Sequence changes at the interface of a minibinder for an OB domain-containing protein from Sarcoptiformes

Target, an OB domain-containing protein from Sarcoptiformes (possibly one domain of it): MDQSVTQIRDLKHGLKGVNLIAIVLEVGRPNITKEDHEIRTCKIADRSGSINICVWDEPGLHLQPGDICRIVKGYTSLWKGCLTVYTGKVGKIQKIGDYCLVFSEVPNMSDINPEFPQQIPNK
Starting binder, a 75-residue minibinder: QSQFEFLLNVLDMPPGERNHRAMERFGKEIGNEEDEELEDIVVGVFELLAISGDKEAVAQEFLRRFDELKRRRRQ

In silico complex, binder last:
């Protein structure tokens, strides 16, 4: 399992089957969809960098800064030039420890990358 | 609502909600809303929107791959 763990710095959009080990740095406020699902955007990091992750519903209720988590079968996507990891319906996030992980916030893989197209919806 | 019109609507949404709704709608048709192969199609095809910006082309390609998935599973 550890052989398939990807470094955050190496993530790019459109990946599937993403496995990460990372520490939670920030837990965002929940956003509620029209169908009453809670979505939280959190910031996670490993030794190579940081990235945002979107977590749906109950797993997000239990995340705290300092948690070390394993992401299993996540995917990546771009939204308005920002790269983000998602657990989706297939993936999951599991707490495996706390505060014992070397990490770096830089590069933040979710910073706006001007090399990506910035699509504006038609009116 | 047709599958094509459904796709055009969800492709305007953020990736988490977009992909969730697609997995729900098309996963119900194949009996598994957590199907890994379906998610591969959802992630791979919908990410083309970031490259092209062409929602109609992305929706058509999704339906092509989804139909191919269904055809393979009938065997």
């Amino acid at each position: 399992m550890d052989q398939s763990v990807t470094q955050i710095r190496d993530l790019k959009h459109g990946l599937k089957g993403v496995n990460l080990i990372a520490i939670v740095l920030e837990v965002g406020r929940p956003n509620i969809t029209k169908e009453d699902h809670e979505i939280r955007t959190c910031k996670i990091a490993d030794r190579s960098g940081s990235i945002n992750i979107c977590v749906w519903d109950e797993p997000g209720l239990h995340l705290q800064p300092g948690d070390i988590c394993r992401i299993v079968k996540g995917y990546t996507s771009l939204w308005k030039g920002c790269l983000t990891v998602y657990t989706g319906k297939v993936g999951k996030i599991q707490k495996i420890g706390d505060y014992c992980l070397v990490f770096s916030e830089v590069p933040n893989m979710s910073d706006i990358n001007p090399e990506f197209p910035q699509q504006i919806p038609n009116k | 609502q047709s599958q094509f019109e459904f796709l055009l609507n969800v492709l305007d949404m953020p990736p988490g909600e977009r992909n969730h709704r697609a997995m729900e709608r098309f996963g119900k048709e194949i009996g598994n809303e957590e199907d890994e192969e379906l998610e591969d199609i959802v992630v791979g095809v919908f990410e083309l929107l970031a490259i092209s910006g062409d929602k109609e082309a992305v929706a058509q390609e999704f339906l092509r791959r989804f139909d191919e998935l269904k055809r393979r599973r009938r065997q």

Every structure and every effect on binding described here comes from a computer model; nothing has been measured at the bench. The modelled site on the target combines exposed aromatic residues (Trp56, Tyr75, Trp79 and Tyr86) with basic ones (Lys16, Lys73 and Lys89), one nearby acid, Glu35, and a loop around His13 and Gly14. The starting binder covers it mainly with its second and third helices and the loop between them. Its Pro14 and Pro15 lie against Trp79, Asn19 hydrogen-bonds to Tyr75, Glu33 and Glu36 form salt bridges with Lys89 and Lys73, and Glu47 hydrogen-bonds to His13, Ser77 and the backbone of Leu78. Each candidate below is compared with the running best, which at first is the starting binder.

1. The first candidate carries the mutation Arg18 to Ile, in binder helix 2. Arg18 sits at the margin of the interface, just reaching the target's Ser77. Versus the running best, the Ile18 variant is probably an equally good binder, and the starting design is retained. Ile18 makes no lasting contact with the target. Since Arg18 contributes little to begin with, its charge is probably dispensable here.

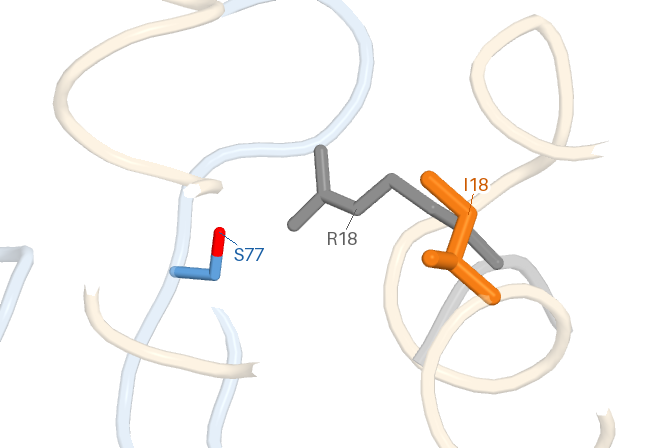
Close-up of Arg18 to Ile near target Ser77, with the old side chain in gray, the new one in orange and the target in blue. Throughout, dashed lines are the polar contacts of just the one model drawn; the description keeps to bonds found in a majority of the models.

2. This candidate pairs Arg18 to Leu with Glu39 to Leu. Arg18 again only grazes Ser77, whereas Glu39, in helix 3, lies against the target's Tyr75 and Val90. Scoring the double mutant suggests much poorer binding to the target, so the running best does not change. The model finds no reliable placement for either leucine. Loss of the acidic group at 39 may contribute, but the two mutations are not separated.

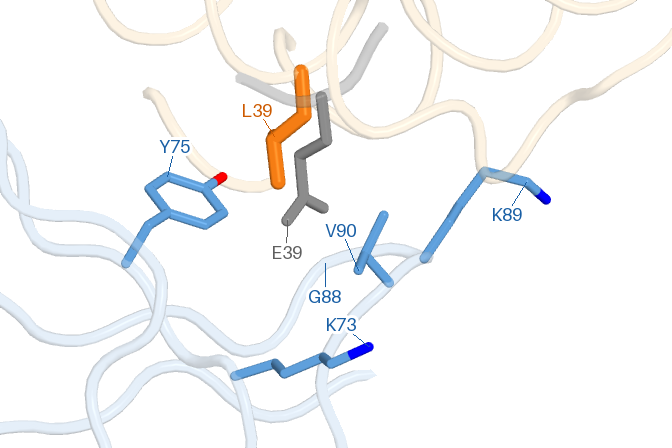
Close-up of Glu39 to Leu, with target residues Lys73, Tyr75, Gly88, Lys89 and Val90.

3. Here Pro14 to Phe is combined with Glu33 to Trp, both in loops of the binder. Pro14 rests on the target's Trp79; Glu33 contacts Lys89 and forms a salt bridge with it. For the binder in complex with the target, the double mutant is predicted to be a strongly affinity-reducing change, and it is set aside. Neither aromatic residue is placed with confidence. Tryptophan has no charge to offer Lys89, which plausibly hurts, though the share due to Phe14 is unknown.

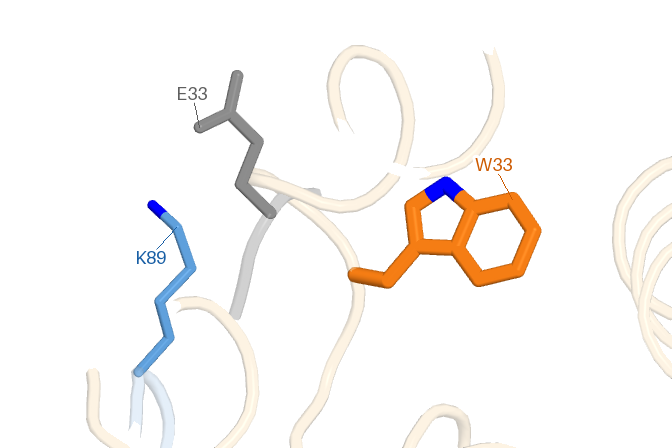
Close-up of Glu33 to Trp beside target Lys89, with the variant laid onto the earlier design's pose.

4. The single mutation is Glu47 to Met, in helix 3. Glu47 hydrogen-bonds to the target's His13 and Ser77 and to the backbone of Leu78, and also touches Gly14. Introducing Met47 into the binder is predicted to lower its affinity for the target, and the running best stands. Met47 still lies against His13 and Gly14 but makes none of the hydrogen bonds. The likely reason is that a nonpolar side chain cannot replace those polar contacts.

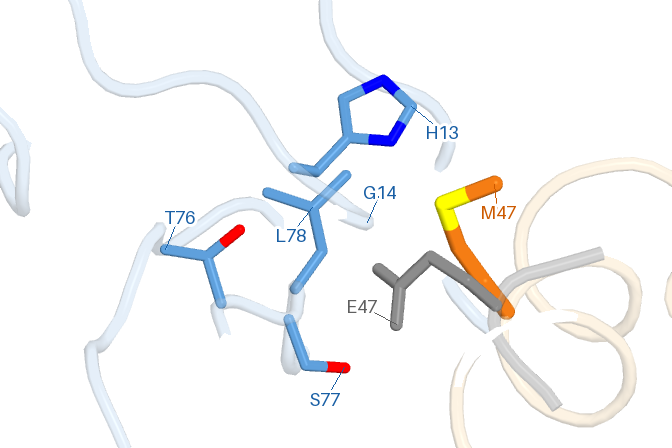
Close-up of Glu47 to Met, with target residues His13, Gly14, Thr76, Ser77 and Leu78.

5. Two helix 2 residues change together: Glu17 to Val and Asn19 to Tyr. Glu17 contacts the target's Thr33 and Trp56, and Asn19 hydrogen-bonds to Tyr75. Versus the running best, the double mutant is probably the weaker binder, and it is not carried forward. Val17 keeps Trp56 but loses Thr33. Tyr19 gives up the hydrogen bond to Tyr75, yet gains others to the backbone of Lys89 and Val90 and touches Gly88. These contacts do not by themselves account for the decline.

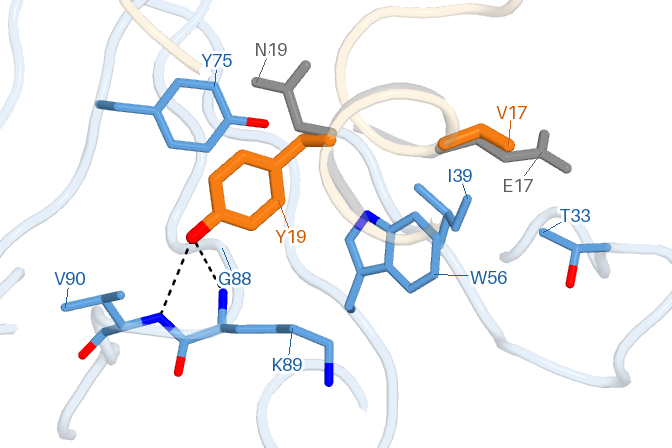
Close-up of Asn19 to Tyr and Glu17 to Val, with target residues Thr33, Ile39, Trp56, Tyr75, Gly88, Lys89 and Val90.

6. Helix 3 receives Glu39 to Val and Val43 to Asn. Glu39 lies against the target's Tyr75 and Val90, and Val43 fits against Gly14 and Tyr75. Scoring the pair suggests much poorer binding to the target, leaving the running best in place. The model is unsure where both new side chains go. The swap puts a nonpolar group where an acid was and a polar one where a nonpolar side chain met Tyr75; either may matter.

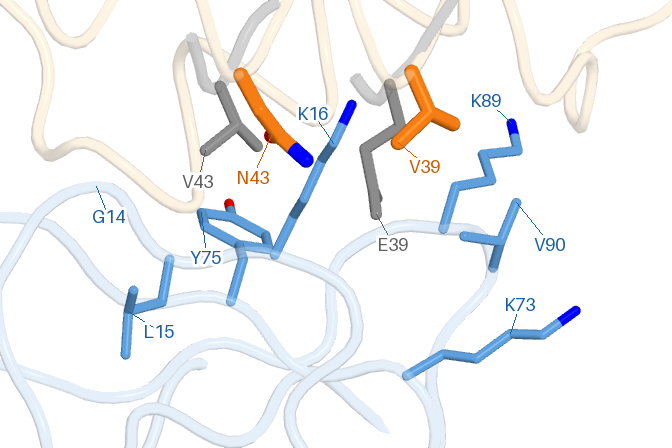
Close-up of Val43 to Asn and Glu39 to Val, with target residues Gly14, Leu15, Lys16, Lys73, Tyr75, Lys89 and Val90.

7. This candidate joins Glu17 to Lys, in helix 2, with Asp35 to Glu, in the loop before helix 3. Glu17 touches the target's Thr33 and Trp56; Asp35 only skims Val90. For the binder in complex with the target, the double mutant is predicted to be a strongly affinity-reducing change, and the starting design remains the reference. No trustworthy pose emerges for Lys17 or Glu35. The first mutation reverses a charge and the second preserves one, but the contacts offer no clear cause.

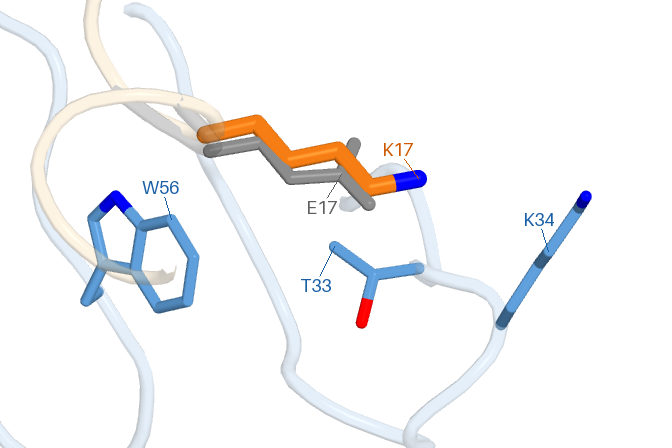
Close-up of Glu17 to Lys, with target residues Thr33, Lys34 and Trp56 and the variant laid onto the earlier design's pose.

8. The mutations are Asp12 to Leu, in a loop, and Asn19 to Gln, in helix 2. Asp12 has only a marginal contact with the target's Trp79, while Asn19 hydrogen-bonds to Tyr75. Introducing both into the binder is predicted to lower its affinity for the target by a wide margin, and neither is kept. Their positions in the complex are left unresolved. Gln19 retains the amide of asparagine on a longer side chain, so size may count at 19, but Leu12 is an equally open suspect.

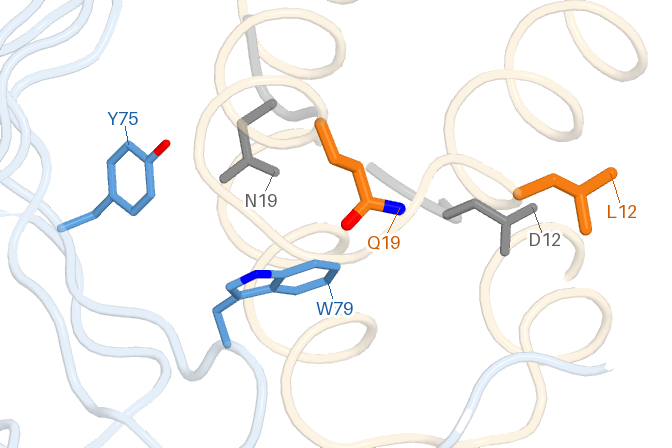
Close-up of Asn19 to Gln and Asp12 to Leu, with target residues Tyr75 and Trp79 and the variant laid onto the earlier design's pose.

9. Helix 2 takes His20 to Arg and Glu24 to Ser. His20 lies against the target's Trp56 and Lys89; Glu24 contacts Lys89 but sits near the like-charged Glu35. Versus the running best, the double mutant is probably the stronger binder, and it becomes the new running best. Arg20 keeps both contacts and adds a hydrogen bond to the backbone of Gly88, while Ser24 hydrogen-bonds to Lys89. The added polar contacts are a plausible cause, with the credit shared between the two mutations.

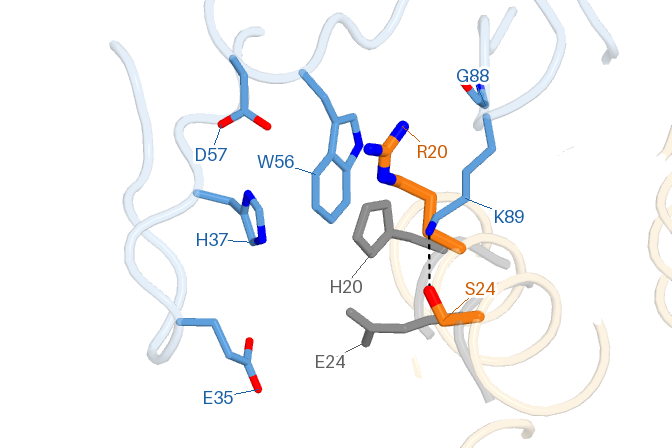
Close-up of His20 to Arg and Glu24 to Ser, with target residues Glu35, His37, Trp56, Asp57, Gly88 and Lys89.

10. The next pair is Arg20 to Asp and Glu34 to Val. Arg20 touches the target's Trp56 and Lys89 and hydrogen-bonds to the backbone of Gly88; Glu34, in the loop, touches Lys89. Scoring the double mutant suggests poorer binding to the target, so Arg20 and Glu34 stay. Asp20 forms a salt bridge with Lys89, but it loses Trp56 and the Gly88 hydrogen bond and comes close to the acidic Glu35. That repulsion may outweigh the new salt bridge; Val34 still touches Lys89.

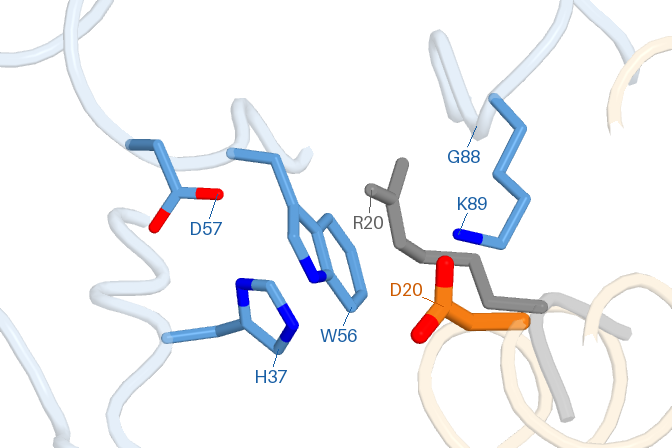
Close-up of Arg20 to Asp, with target residues His37, Trp56, Asp57, Gly88 and Lys89.

11. Arg20 to Val is now examined alone, against the same contacts with Trp56, Lys89 and the Gly88 backbone. For the binder in complex with the target, the Val20 variant is predicted to be an affinity-reducing change, and Arg20 is retained. Val20 still rests on Trp56, Gly88 and Lys89, but the hydrogen bond is gone. Loss of arginine's polar, charged group is the likely reason.

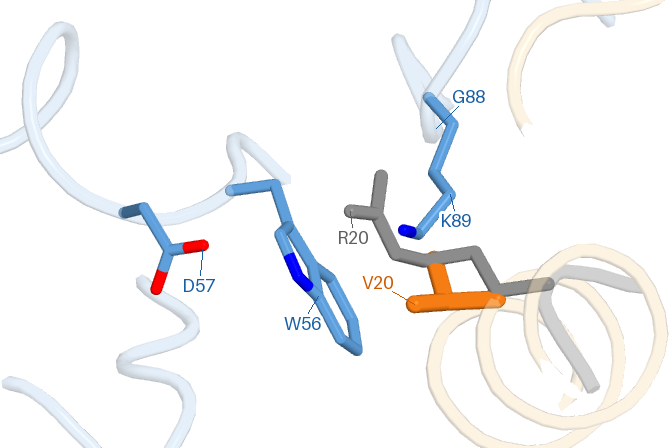
Close-up of Arg20 to Val, with target residues Trp56, Asp57, Gly88 and Lys89.

12. In helix 3, Asp40 to Lys is combined with Ala50 to His. Asp40 contacts the target's Lys16, and the small Ala50 contacts Gln119. Introducing both into the binder is predicted to lower its affinity for the target severely, and the running best is unchanged. The modelled pose is too uncertain to assign contacts to either residue. Lys40 would set a positive charge near Lys16, a plausible source of repulsion, though the bulkier His50 could also be to blame.

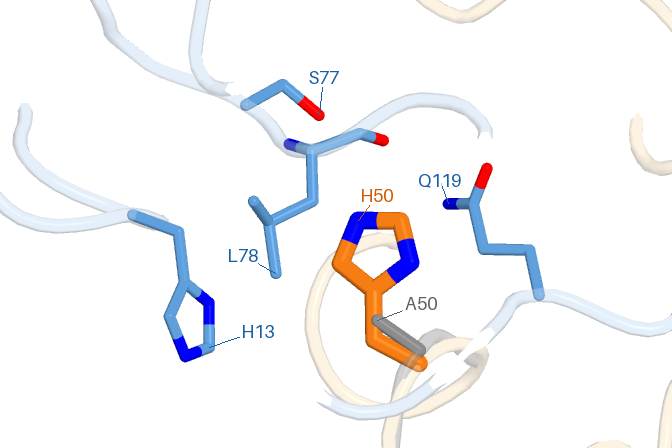
Close-up of Ala50 to His, with target residues His13, Ser77, Leu78 and Gln119 and the variant laid onto the earlier design's pose.

13. Asn19 to His is a single mutation in helix 2, at the residue that hydrogen-bonds to the target's Tyr75. Versus the running best, the His19 variant is probably a much weaker binder, and asparagine stays. His19 still lies against Tyr75, touches Gly88 and hydrogen-bonds to the backbone of Lys89, but not to Tyr75. Elsewhere, Ser24 loses its hydrogen bond to Lys89. These losses fit the direction of the result, though they hardly explain its size.

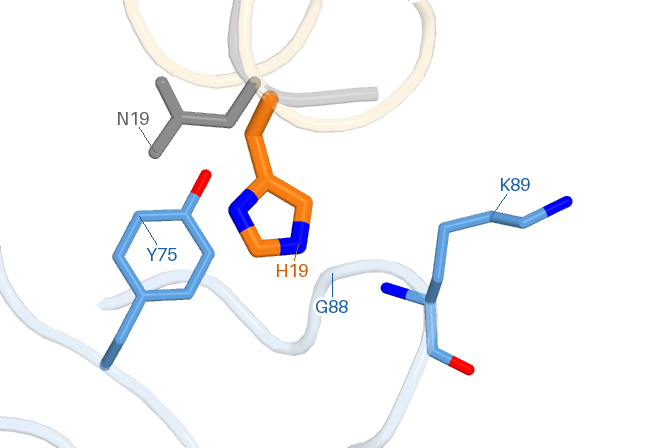
Close-up of Asn19 to His, with target residues Tyr75, Gly88 and Lys89.

14. Lys55 to Trp is a single mutation in helix 4, at the edge of the interface, where Lys55 hardly meets the target's Asn122. Scoring the Trp55 variant suggests better binding to the target, and it becomes the running best. Trp55 lies against Asn122 and Lys123 and hydrogen-bonds to the backbone of Asn122. Nearby, the backbone of Leu8 hydrogen-bonds to Lys123, and Asp12 forms a salt bridge with it. A large aromatic side chain probably secures this end of the target better than lysine does.

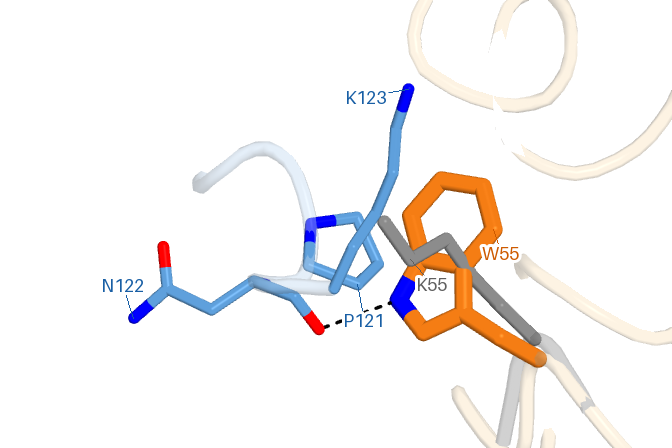
Close-up of Lys55 to Trp, with target residues Pro121, Asn122 and Lys123.

15. The mutations are Leu8 to Gln, in helix 1, and Pro15 to Met, in helix 2. Leu8 meets Lys123 through its backbone, while Pro15 lies against the target's Ser77, Trp79 and Tyr86. For the binder in complex with the target, the double mutant is predicted to be a strongly affinity-reducing change, and both original residues remain. Neither replacement settles into a dependable position. Methionine is nonpolar like proline, so polarity at 15 cannot be the explanation, and the cause stays open.

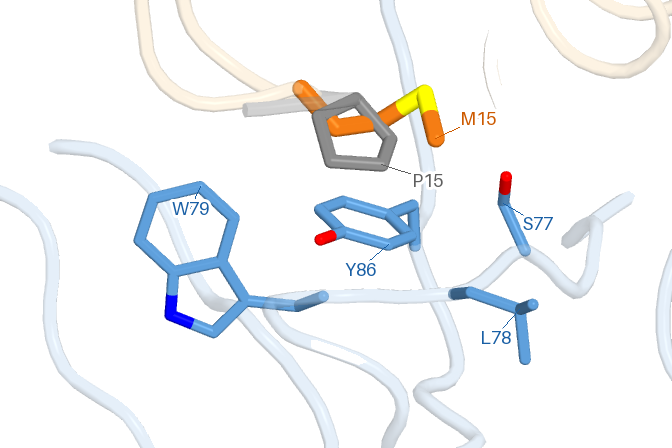
Close-up of Pro15 to Met, with target residues Ser77, Leu78, Trp79 and Tyr86.

16. Glu47 to Asp is paired with Trp55 to Lys, which restores the original residue at 55. Glu47 holds its hydrogen bonds to His13, Ser77 and the Leu78 backbone; Trp55 holds Asn122 and Lys123. Introducing both into the binder is predicted to lower its affinity for the target, so the running best stays. Asp47 hydrogen-bonds to His13 and the Gly14 backbone, while Lys55 finds no stable partner and the Leu8 and Asp12 contacts with Lys123 vanish. Loss of the aromatic group at 55 is the likelier cause, in line with candidate 14.

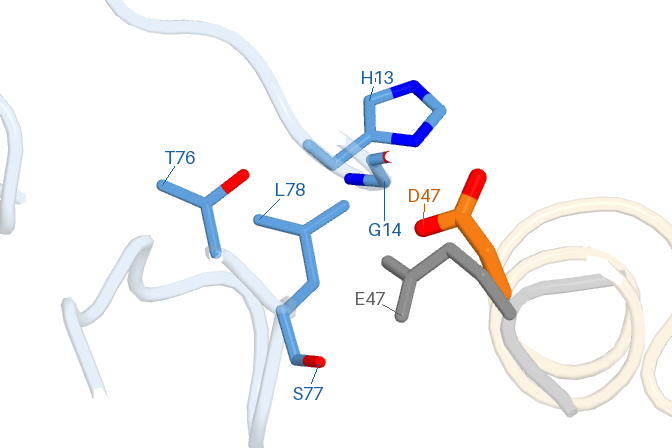
Close-up of Glu47 to Asp, with target residues His13, Gly14, Thr76, Ser77 and Leu78.

17. Glu47 to Asp returns, now with Ser24 to Asp and with Trp55 in place. Ser24 hydrogen-bonds to the target's Lys89, and Glu47 has the contacts described above. Versus the running best, the double mutant is probably the stronger binder, and it takes over as the running best. Asp24 forms a salt bridge with Lys89, and Asp47 hydrogen-bonds to His13 and the Gly14 backbone. The new opposite charge facing Lys89 is a plausible contributor, but the effect of Asp47 is not isolated.

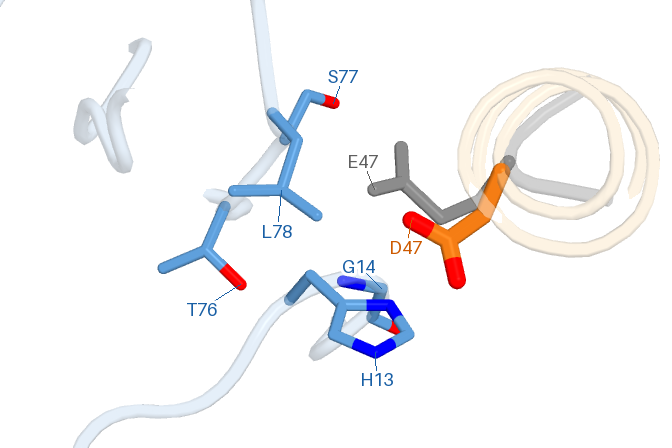
Close-up of Glu47 to Asp, made together with Ser24 to Asp, with target residues His13, Gly14, Thr76, Ser77 and Leu78.

18. Asp47 to Tyr is joined by Gly53 to Lys, in the loop before helix 4. Asp47 hydrogen-bonds to the target's His13 and the Gly14 backbone; Gly53 makes only slight contact with Pro121. Scoring the pair suggests far poorer binding to the target, and Asp47 and Gly53 are kept. Tyr47 still lies against His13 and Gly14 but without hydrogen bonds, and Lys53 has no settled contact. Contacts from Leu8, Val43 and Ile51 also disappear. The loss of the acid at 47 may contribute, alongside an unknown effect of Lys53.

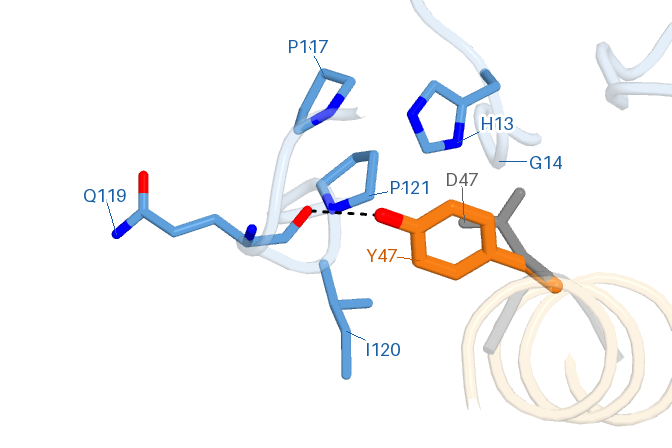
Close-up of Asp47 to Tyr, with target residues His13, Gly14, Pro117, Gln119, Ile120 and Pro121.

19. The mutations are Glu39 to Gly, in helix 3, and Trp55 to Gln, in helix 4. Glu39 lies against the target's Tyr75 and Val90 and hydrogen-bonds to the Lys89 backbone; Trp55 contacts Lys123 and hydrogen-bonds to the Asn122 backbone. For the binder in complex with the target, the double mutant is predicted to be an affinity-reducing change, and it is not adopted. Neither Gly39 nor Gln55 makes a stable contact, and Leu8 and Asp12 again lose Lys123. Glycine has no side chain with which to replace glutamate's contacts, so both sites may share the loss.

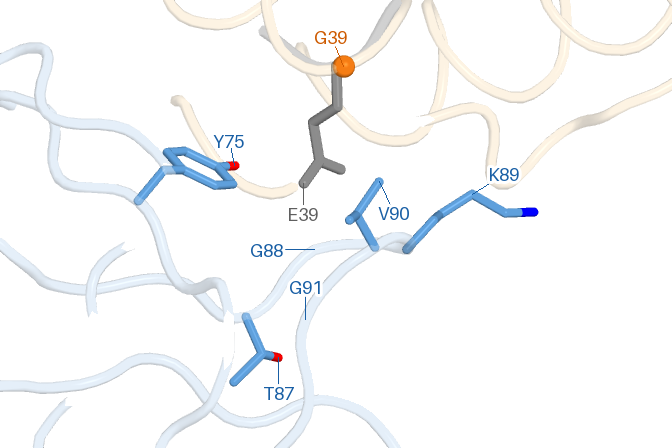
Close-up of Glu39 to Gly, with target residues Tyr75, Thr87, Gly88, Lys89, Val90 and Gly91.

The overall best is therefore candidate 17, which differs from the starting binder by His20 to Arg, Glu24 to Asp, Glu47 to Asp and Lys55 to Trp. It is predicted to bind far better than the starting design.

Final binder: QSQFEFLLNVLDMPPGERNRRAMDRFGKEIGNEEDEELEDIVVGVFDLLAISGDWEAVAQEFLRRFDELKRRRRQ

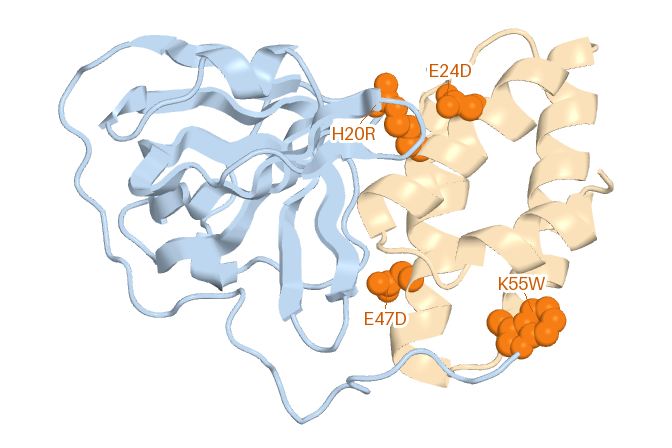
The whole final complex, with the target in pale blue, the binder in pale orange and the side chains that differ from the start as orange spheres.

Taken together, the predictions favor a binder whose charges complement a largely basic site. Around the target's Lys89, they favor acids at binder positions 24 and 33, although neither position is tested alone. Arginine suits position 20, where it lies against Trp56 and, in the final model, forms a salt bridge with Asp57; valine alone is predicted to be worse there, and aspartate does no better in a pair.

Asn19 is best left alone. Histidine by itself is predicted to be much worse, and the pairs containing tyrosine or glutamine also decline, even where new hydrogen bonds appear. At position 47, facing His13 and Gly14, an acid is favored: methionine alone is predicted to be worse, and tyrosine fails in a pair. Whether aspartate improves on glutamate is unsettled. Glu39 is worth keeping, since leucine, valine and glycine all accompany losses, though always with a second mutation.

At the far end, position 55 wants a large aromatic side chain. Tryptophan alone is predicted to help, and the pairs that replace it with lysine or glutamine do worse. Pro14, Pro15 and Val43 supply nonpolar contact with Trp79, Tyr86 and Tyr75, and changes there coincide with large predicted losses, again only in pairs. Position 18, by contrast, appears to tolerate isoleucine.

The predictions advise against giving up acids that face the target's lysines, placing a positive charge at position 40 near Lys16, or trading a specific hydrogen bond for general contact. They also warn that a new salt bridge is no guarantee, as Asp20 shows: it gains Lys89 but comes close to Glu35.